# Mutating a nanobody against the formate dehydrogenase beta subunit

The target, the beta subunit of a Bacillota formate dehydrogenase or possibly one domain of it: MAKGVLVDITRCMGCKSCQVACKQWNDLPASNPAFANGLTSPPDMDGYTYTTVKMEVIERDRDYIIRGAKRQCMHCEHPACASACFAKALQRDPKTGAVLYYPHLCVGCRYCMLACPFDIPKYQWDKQFPLVAKCQFCFDPEGKYDRLGRGLAPACVDTCPTGALKFGERDELLKEAWSRINSNPKYLKKVMGEKEAGGTSWLYISDVPFETFGFRPNLGIKPLPEYSHNFLKWTPIIAMGWGTLLTVLYHYTKRREQIASEGDKNVHM

The starting nanobody (VHH): EVQLVESGGGLVQTGDSLRLSCAASGSSSSTYASAWFRQAPGKQRELVARVKSDDDTTYADFAKVRFTISRDTAKQTVYLQMSSLRPEDTAVYYCAVFYNYKDYWGQGTQVTVSS

In silico complex, binder last:
Amino acid sequence: MAKGVLVDITRCMGCKSCQVACKQWNDLPASNPAFANGLTSPPDMDGYTYTTVKMEVIERDRDYIIRGAKRQCMHCEHPACASACFAKALQRDPKTGAVLYYPHLCVGCRYCMLACPFDIPKYQWDKQFPLVAKCQFCFDPEGKYDRLGRGLAPACVDTCPTGALKFGERDELLKEAWSRINSNPKYLKKVMGEKEAGGTSWLYISDVPFETFGFRPNLGIKPLPEYSHNFLKWTPIIAMGWGTLLTVLYHYTKRREQIASEGDKNVHM
Amino acid sequence: EVQLVESGGGLVQTGDSLRLSCAASGSSSSTYASAWFRQAPGKQRELVARVKSDDDTTYADFAKVRFTISRDTAKQTVYLQMSSLRPEDTAVYYCAVFYNYKDYWGQGTQVTVSS
């Protein structure tokens, strides 16, 4: 059964312990202190930061509320980044649902950064041999950074004090998400990640619009690779058509050269 | 630095109950996640139960009815109450704690269930 994380934005207090746990577990260097909107630090993910808590101040009725949403790789069921990677350095594990990056296969083309609809993969711009960086779902079955393979939850989930992050089977988490939505009218009637881009392992519920935290509006529900497949299935037919045309033109040209050569011989007689 | 001391294992009969304890020393009053695992001879280590800092619990399918994980934050101790024990529950039981962004493991305690 594929794994997932349910993010309940209404329960996040903005403590950022999940960001620290991710860096400590993955041996990532500390970020320089900087703030976006006075509250979000670091301002965004980068080649050394796999996750951030995006903090926003929202005006509601007669007051202001603060909401935080943890952003990281969504671990898509049909990852566009993996489809864009010709070297297969990005692959999805079907048991866990984790989309893993294998740096030894990476050729540095950066197509994964362009392909991701969530703008997640980042690049180490300051290195001669830079790597792609993103959350690995704490799954590293042959390495020291593994938690899921050992039966543990992701480090970010285990450090969260408020229950904003819940780890489990994706199907069960989706049921839990809708149960919470249906039992309390404060929630928007949407689980972000349920159908977006063909479905993701990380699922979000919220009492404020998801666009507040940088989610793109109007993401499609079909896997992104399917859109290109419908177009590309005609490529062999188009190629055969051009091949036929070029062959006809070659024979036309060759025949005309032959006729011109024979005519020249006759003139000289 | 956290040190884990496991206790409560032993030899018991089918149908008996045991309570395993995992005492954590060297930690502050900070909340942490804890889990119990078991490993039978010739088998892979498997999750039995876990409890998160917000008291959210998760159980393996074989443990959902018969086992209960709990913790006492005042004593910095995690318990696994095992009831209706069966011979297939025979294994070394390990405590694991996630604290200060690191995992700590106990050395294990043997539980043997005779028929």

The site on the target combines helical residues (S17, V20, A21, Q24, W25, R147, R150, A155, V157 to T159 and E172), loop residues (G151 to A153 and C160) and a strand from L165 to G168. Numbering is sequential along each chain rather than by an antibody scheme. Mutations always refer to the nanobody, and each variant is compared with the baseline, the best design so far. All structures and binding outcomes are computed, not measured.

## 1. Y101K/D103E

In CDR3, Y101 hydrogen-bonds to the target's S17 and lies against V20, A21 and Q24, while D103 rests on W25 and forms a salt bridge with R147. The variant underperforms badly in silico. It has no reliable pose from which to read new contacts. Glutamate keeps the charge, so the lost ring or the longer acid may be responsible.

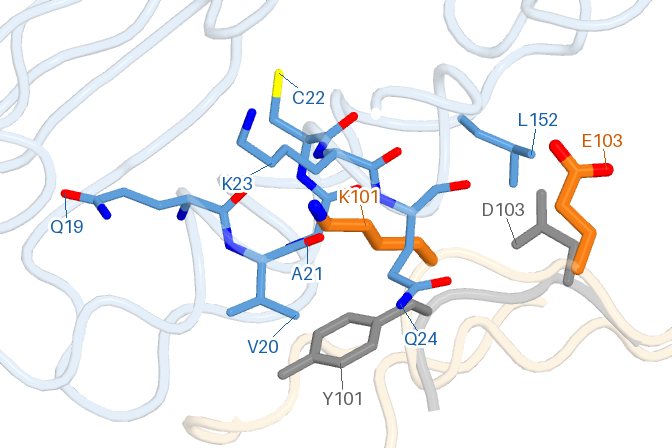
Y101K/D103E overlaid on the baseline pose near target V20, A21 and Q24, with old side chains gray, new ones orange and target residues blue. Only one of the repeated predictions is pictured each time, with dashes for its possible hydrogen bonds; the description keeps to bonds found in a majority of the models.

## 2. A33R/D103W

A33, in CDR1, touches the target's D158, and D103 pairs with the target's R147. Predicted binding is greatly reduced, and the placement of the nanobody becomes uncertain. Arginine could in principle pair with D158 but may not fit in an alanine's space, and tryptophan cannot form the salt bridge.

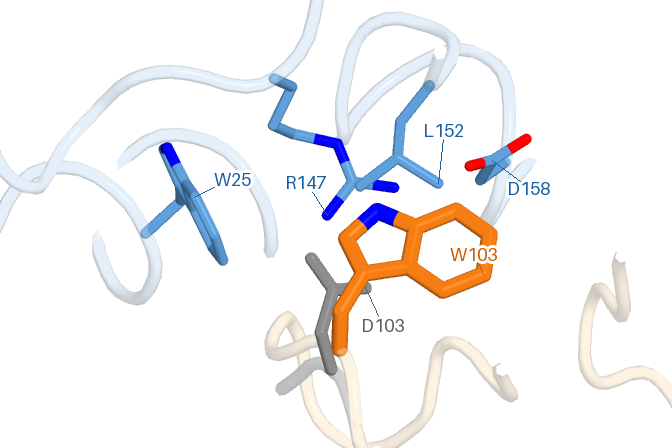
D103W overlaid on the baseline pose beside target W25, R147 and L152.

## 3. F98K/D103Y

F98, in CDR3, packs against the target's R147, A155 and D158, and D103 offsets the charge of that same arginine. The result is a large predicted loss, with no dependable complex. Adding a positive charge beside R147 while removing its acidic partner is plausibly unfavorable.

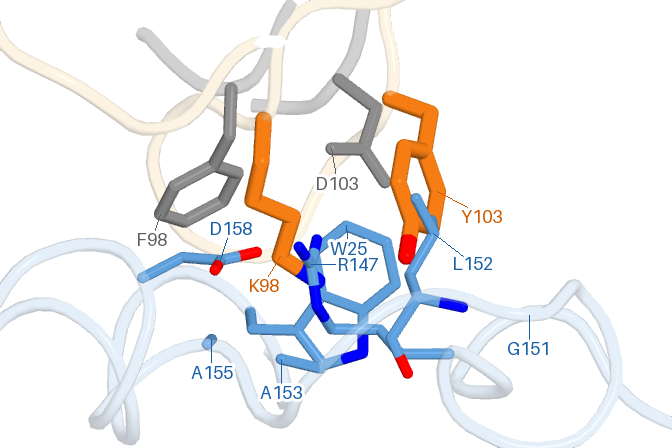
F98K/D103Y overlaid on the baseline pose among target R147, A155 and D158.

## 4. A33K/D56W

A33 sits against the target's D158, and D56 in CDR2 makes a salt bridge with the target's K166. The pair is expected to hurt considerably, and no binding mode is well defined. Lysine may crowd position 33, as arginine might, though the removal of the D56 charge could equally be the cause.

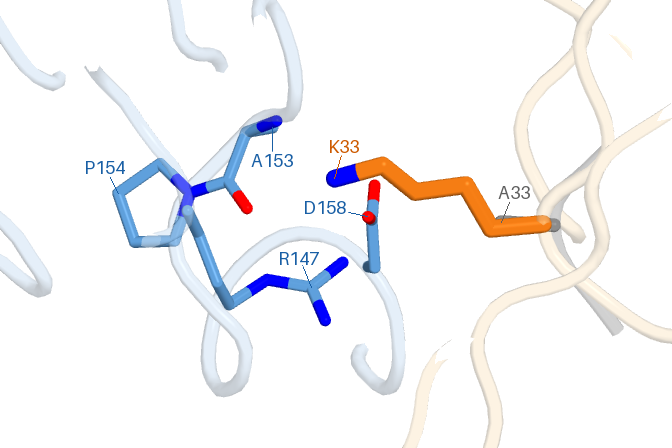
A33K overlaid on the baseline pose near target R147 and D158.

## 5. S53Y/F98L

S53, in CDR2, hydrogen-bonds to the backbone of the target's C160, while F98 covers R147, A155 and D158. Predicted binding falls sharply, leaving the contacts unresolved. Leucine is hydrophobic but lacks the flat face of phenylalanine, and tyrosine may be unable to mimic the short serine contact.

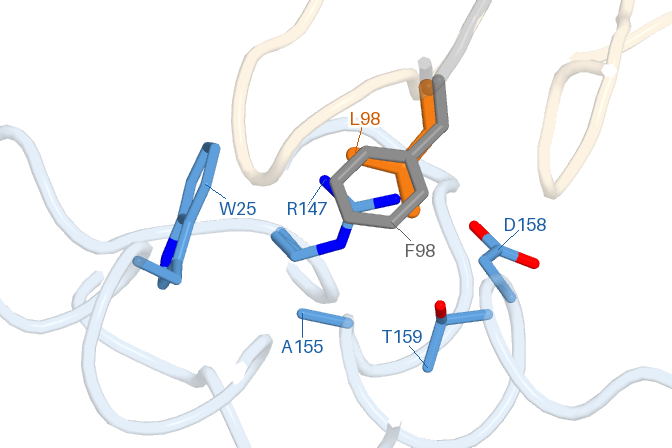
F98L overlaid on the baseline pose among target W25, R147, A155 and D158.

## 6. S53E/Y101L

The original residues both make hydrogen bonds to the target, S53 to the C160 backbone and Y101 to S17. This variant performs far below the baseline in silico and yields no trustworthy pose. Leucine has neither the hydroxyl nor the ring that Y101 presents to the helix, and glutamate may bring unwanted charge near the target's D158.

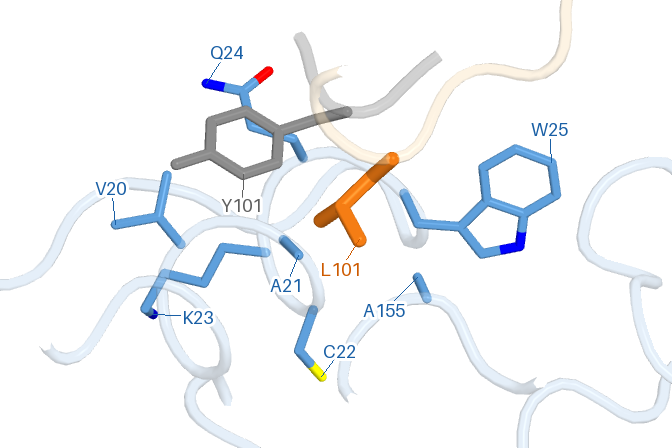
Y101L overlaid on the baseline pose beside target V20, A21 and Q24.

## 7. S53V/D54Q

Next to the S53 contact with the target's C160, D54 touches T162 and G163 and hydrogen-bonds to the G163 backbone. A large predicted loss follows, and the modelled interface is too uncertain to interpret. Changing these neighbors together may disturb how CDR2 meets the target backbone.

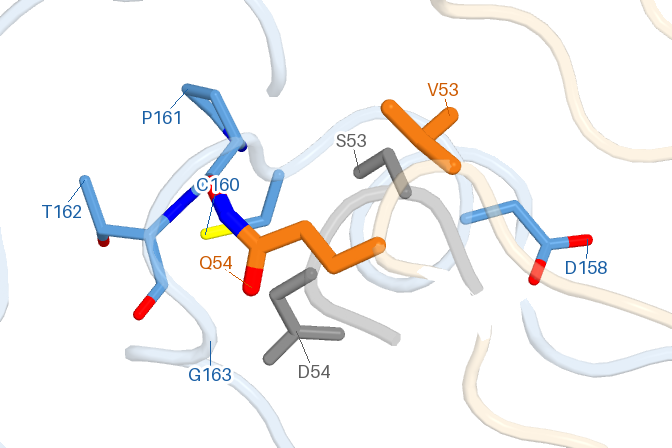
S53V/D54Q with target C160, P161, T162 and G163.

## 8. S53T/F98W

These conservative mutations alter S53, bonded to the target's C160, and F98, seated on R147, A155 and D158. Predicted binding is much reduced, with no convincing pose. The hydroxyl and the aromatic character both survive, so shape is a likelier explanation, whether the branching of threonine or the size of tryptophan.

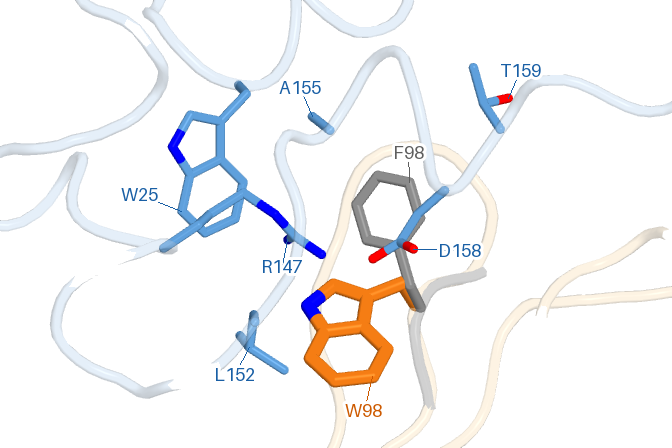
F98W overlaid on the baseline pose among target W25, R147, A155 and D158.

## 9. S53M/Y101N

S53 meets the target's C160 backbone, and Y101 spans S17, V20, A21 and Q24. The combination is expected to hurt greatly, and its contacts cannot be assigned. Asparagine is polar but probably too short to cover this helix, while methionine gives up the serine hydroxyl.

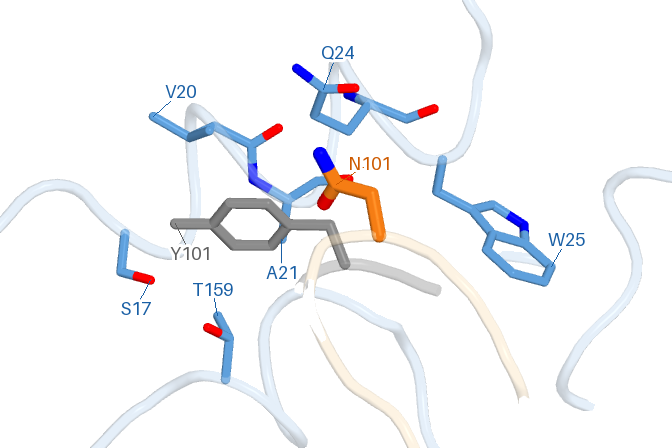
Y101N overlaid on the baseline pose near target S17, V20, A21 and Q24.

## 10. R50P/D54V

Within CDR2, R50 leans on the target's A153, and D54 engages T162 and G163. The variant falls far short in silico, without a settled pose. Proline may distort the strand leading into the loop, besides removing a positive charge near the target's D158. The share due to valine is unknown.

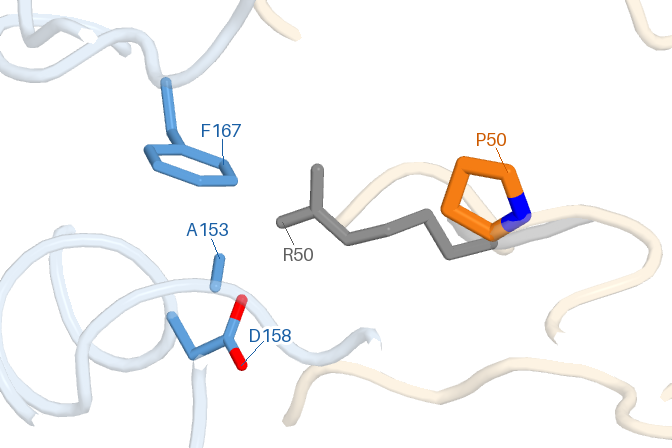
R50P overlaid on the baseline pose near target A153, D158 and F167.

## 11. T58D/F98W

T58, in CDR2, has no consistent contact with the target, whereas F98 packs on R147, A155 and D158. The predicted loss is large and the pose unreliable. F98W has now fared poorly with two different partners, which suggests that its ring is too bulky, although it is never tested alone.

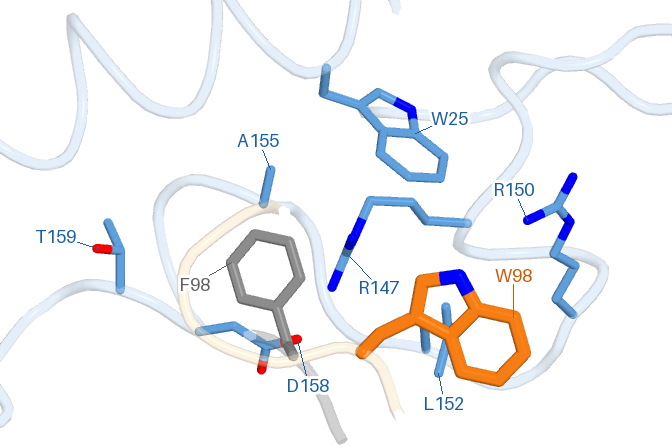
F98W among target W25, R147, A155 and D158.

## 12. Y32N/S34M/T58N

Neither Y32 and S34 in CDR1 nor T58 in CDR2 touches the target steadily. Predicted binding is improved, and this variant becomes the baseline.

N32 now packs against the target's T159, and N58 hydrogen-bonds to the backbone of F167, while M34 has no lasting contact. The hydrogen bonds from S53 to C160 and from Y101 to S17 drop out. A neutral amide, able to both donate and accept hydrogen bonds, may suit the target strand, but the gain cannot be credited to any single mutation.

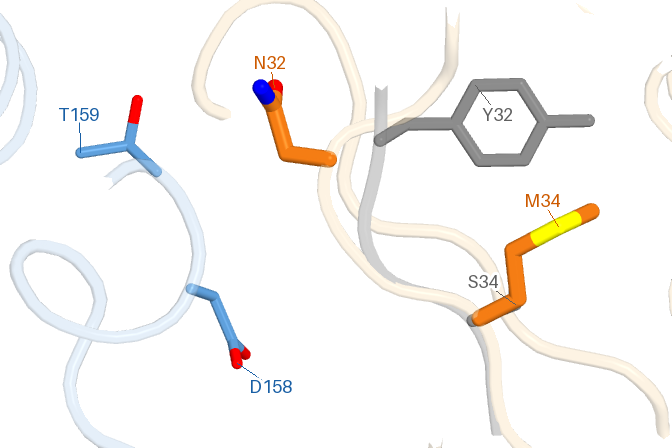
Y32N/S34M with target D158 and T159.

## 13. S53N/T57I

In the new baseline, S53 only grazes the target's C160 and P161, and T57 makes no regular contact. The variant outperforms that baseline in silico, and both mutations are carried forward.

Neither new side chain holds a contact with the target. Elsewhere, T31 comes to rest on the target's P161, and D55 gains a backbone hydrogen bond with K166. N32 leaves T159, and the hydrogen bonds from K52 to V157 and from D54 to G163 disappear. The effect may therefore be an indirect resettling of the loops. Earlier mutations at 53 had different partners and replaced a serine that still held its hydrogen bond, so they do not show that serine is required.

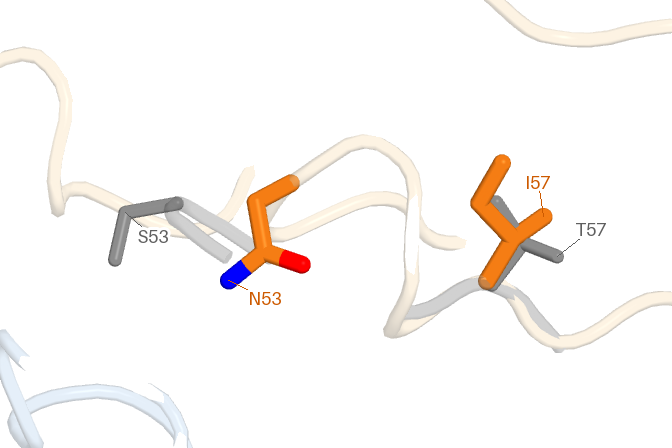
S53N/T57I with the previous nanobody superimposed and no target residue near enough to draw.

## 14. T31I/D54P

T31, in CDR1, touches the target's P161, while D54 no longer has a steady partner. The pair gives a predicted gain and is retained.

Neither I31 nor P54 contacts the target consistently. The nanobody's K52 recovers its hydrogen bond to the backbone of the target's V157 but stops packing against that residue. These contacts do not clearly explain the gain. Proline might stiffen the CDR2 turn, and unlike the earlier glutamine and valine, it replaces an aspartate that has already disengaged.

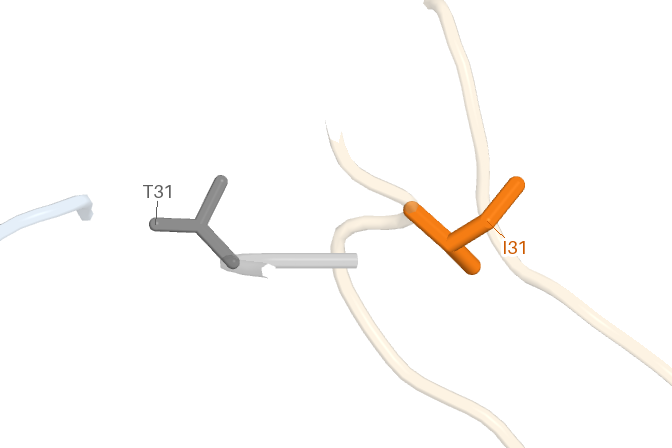
T31I with the previous nanobody superimposed and no target residue within drawing range.

## The resulting design

The best design overall carries T31I/Y32N/S34M/S53N/D54P/T57I/T58N: EVQLVESGGGLVQTGDSLRLSCAASGSSSSINAMAWFRQAPGKQRELVARVKNPDDINYADFAKVRFTISRDTAKQTVYLQMSSLRPEDTAVYYCAVFYNYKDYWGQGTQVTVSS

It far outperforms the starting nanobody in silico, and its interface is predicted with confidence. Of the mutated residues, only N58 keeps a steady target contact, so much of the benefit is probably indirect.

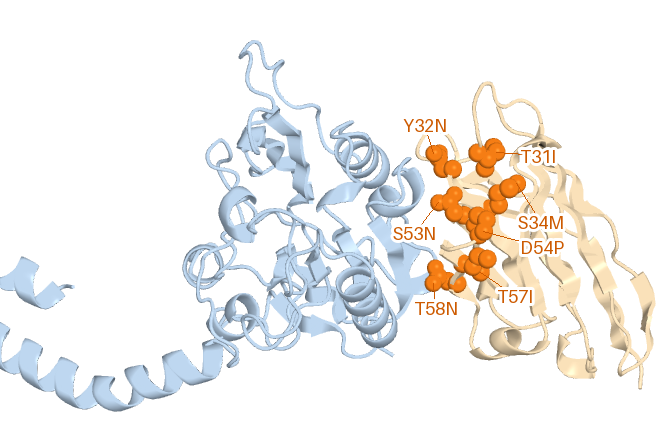
The whole final complex, with the target pale blue, the nanobody pale orange and the mutated side chains as orange spheres.

## What the target wants from a binder

The predictions favor keeping the original CDR3 contacts. F98 lays a modest aromatic ring across the target's W25, R147, A155, D158 and T159. Y101 covers V20, A21 and Q24 and, in the final model, again hydrogen-bonds to S17. The short acid D103 rests on W25 and pairs with both R147 and R150.

Around the target's D158, the models favor a small A33 and a basic R50, which forms a salt bridge with it. The target's backbone offers further hydrogen bonds, with K52 reaching V157 and C160 and the amide N58 reaching F167, while D55 makes a backbone bond with K166. The framework residues F37 and L47 provide hydrophobic cover for the target's R150 to L152.

The predictions argue against long basic side chains at 33, proline at 50, and replacing F98, Y101 or D103, even conservatively. Each warning rests on paired mutations, so individual blame remains uncertain. The computed gains come from CDR1 and CDR2 positions with little or no target contact at the time they are changed.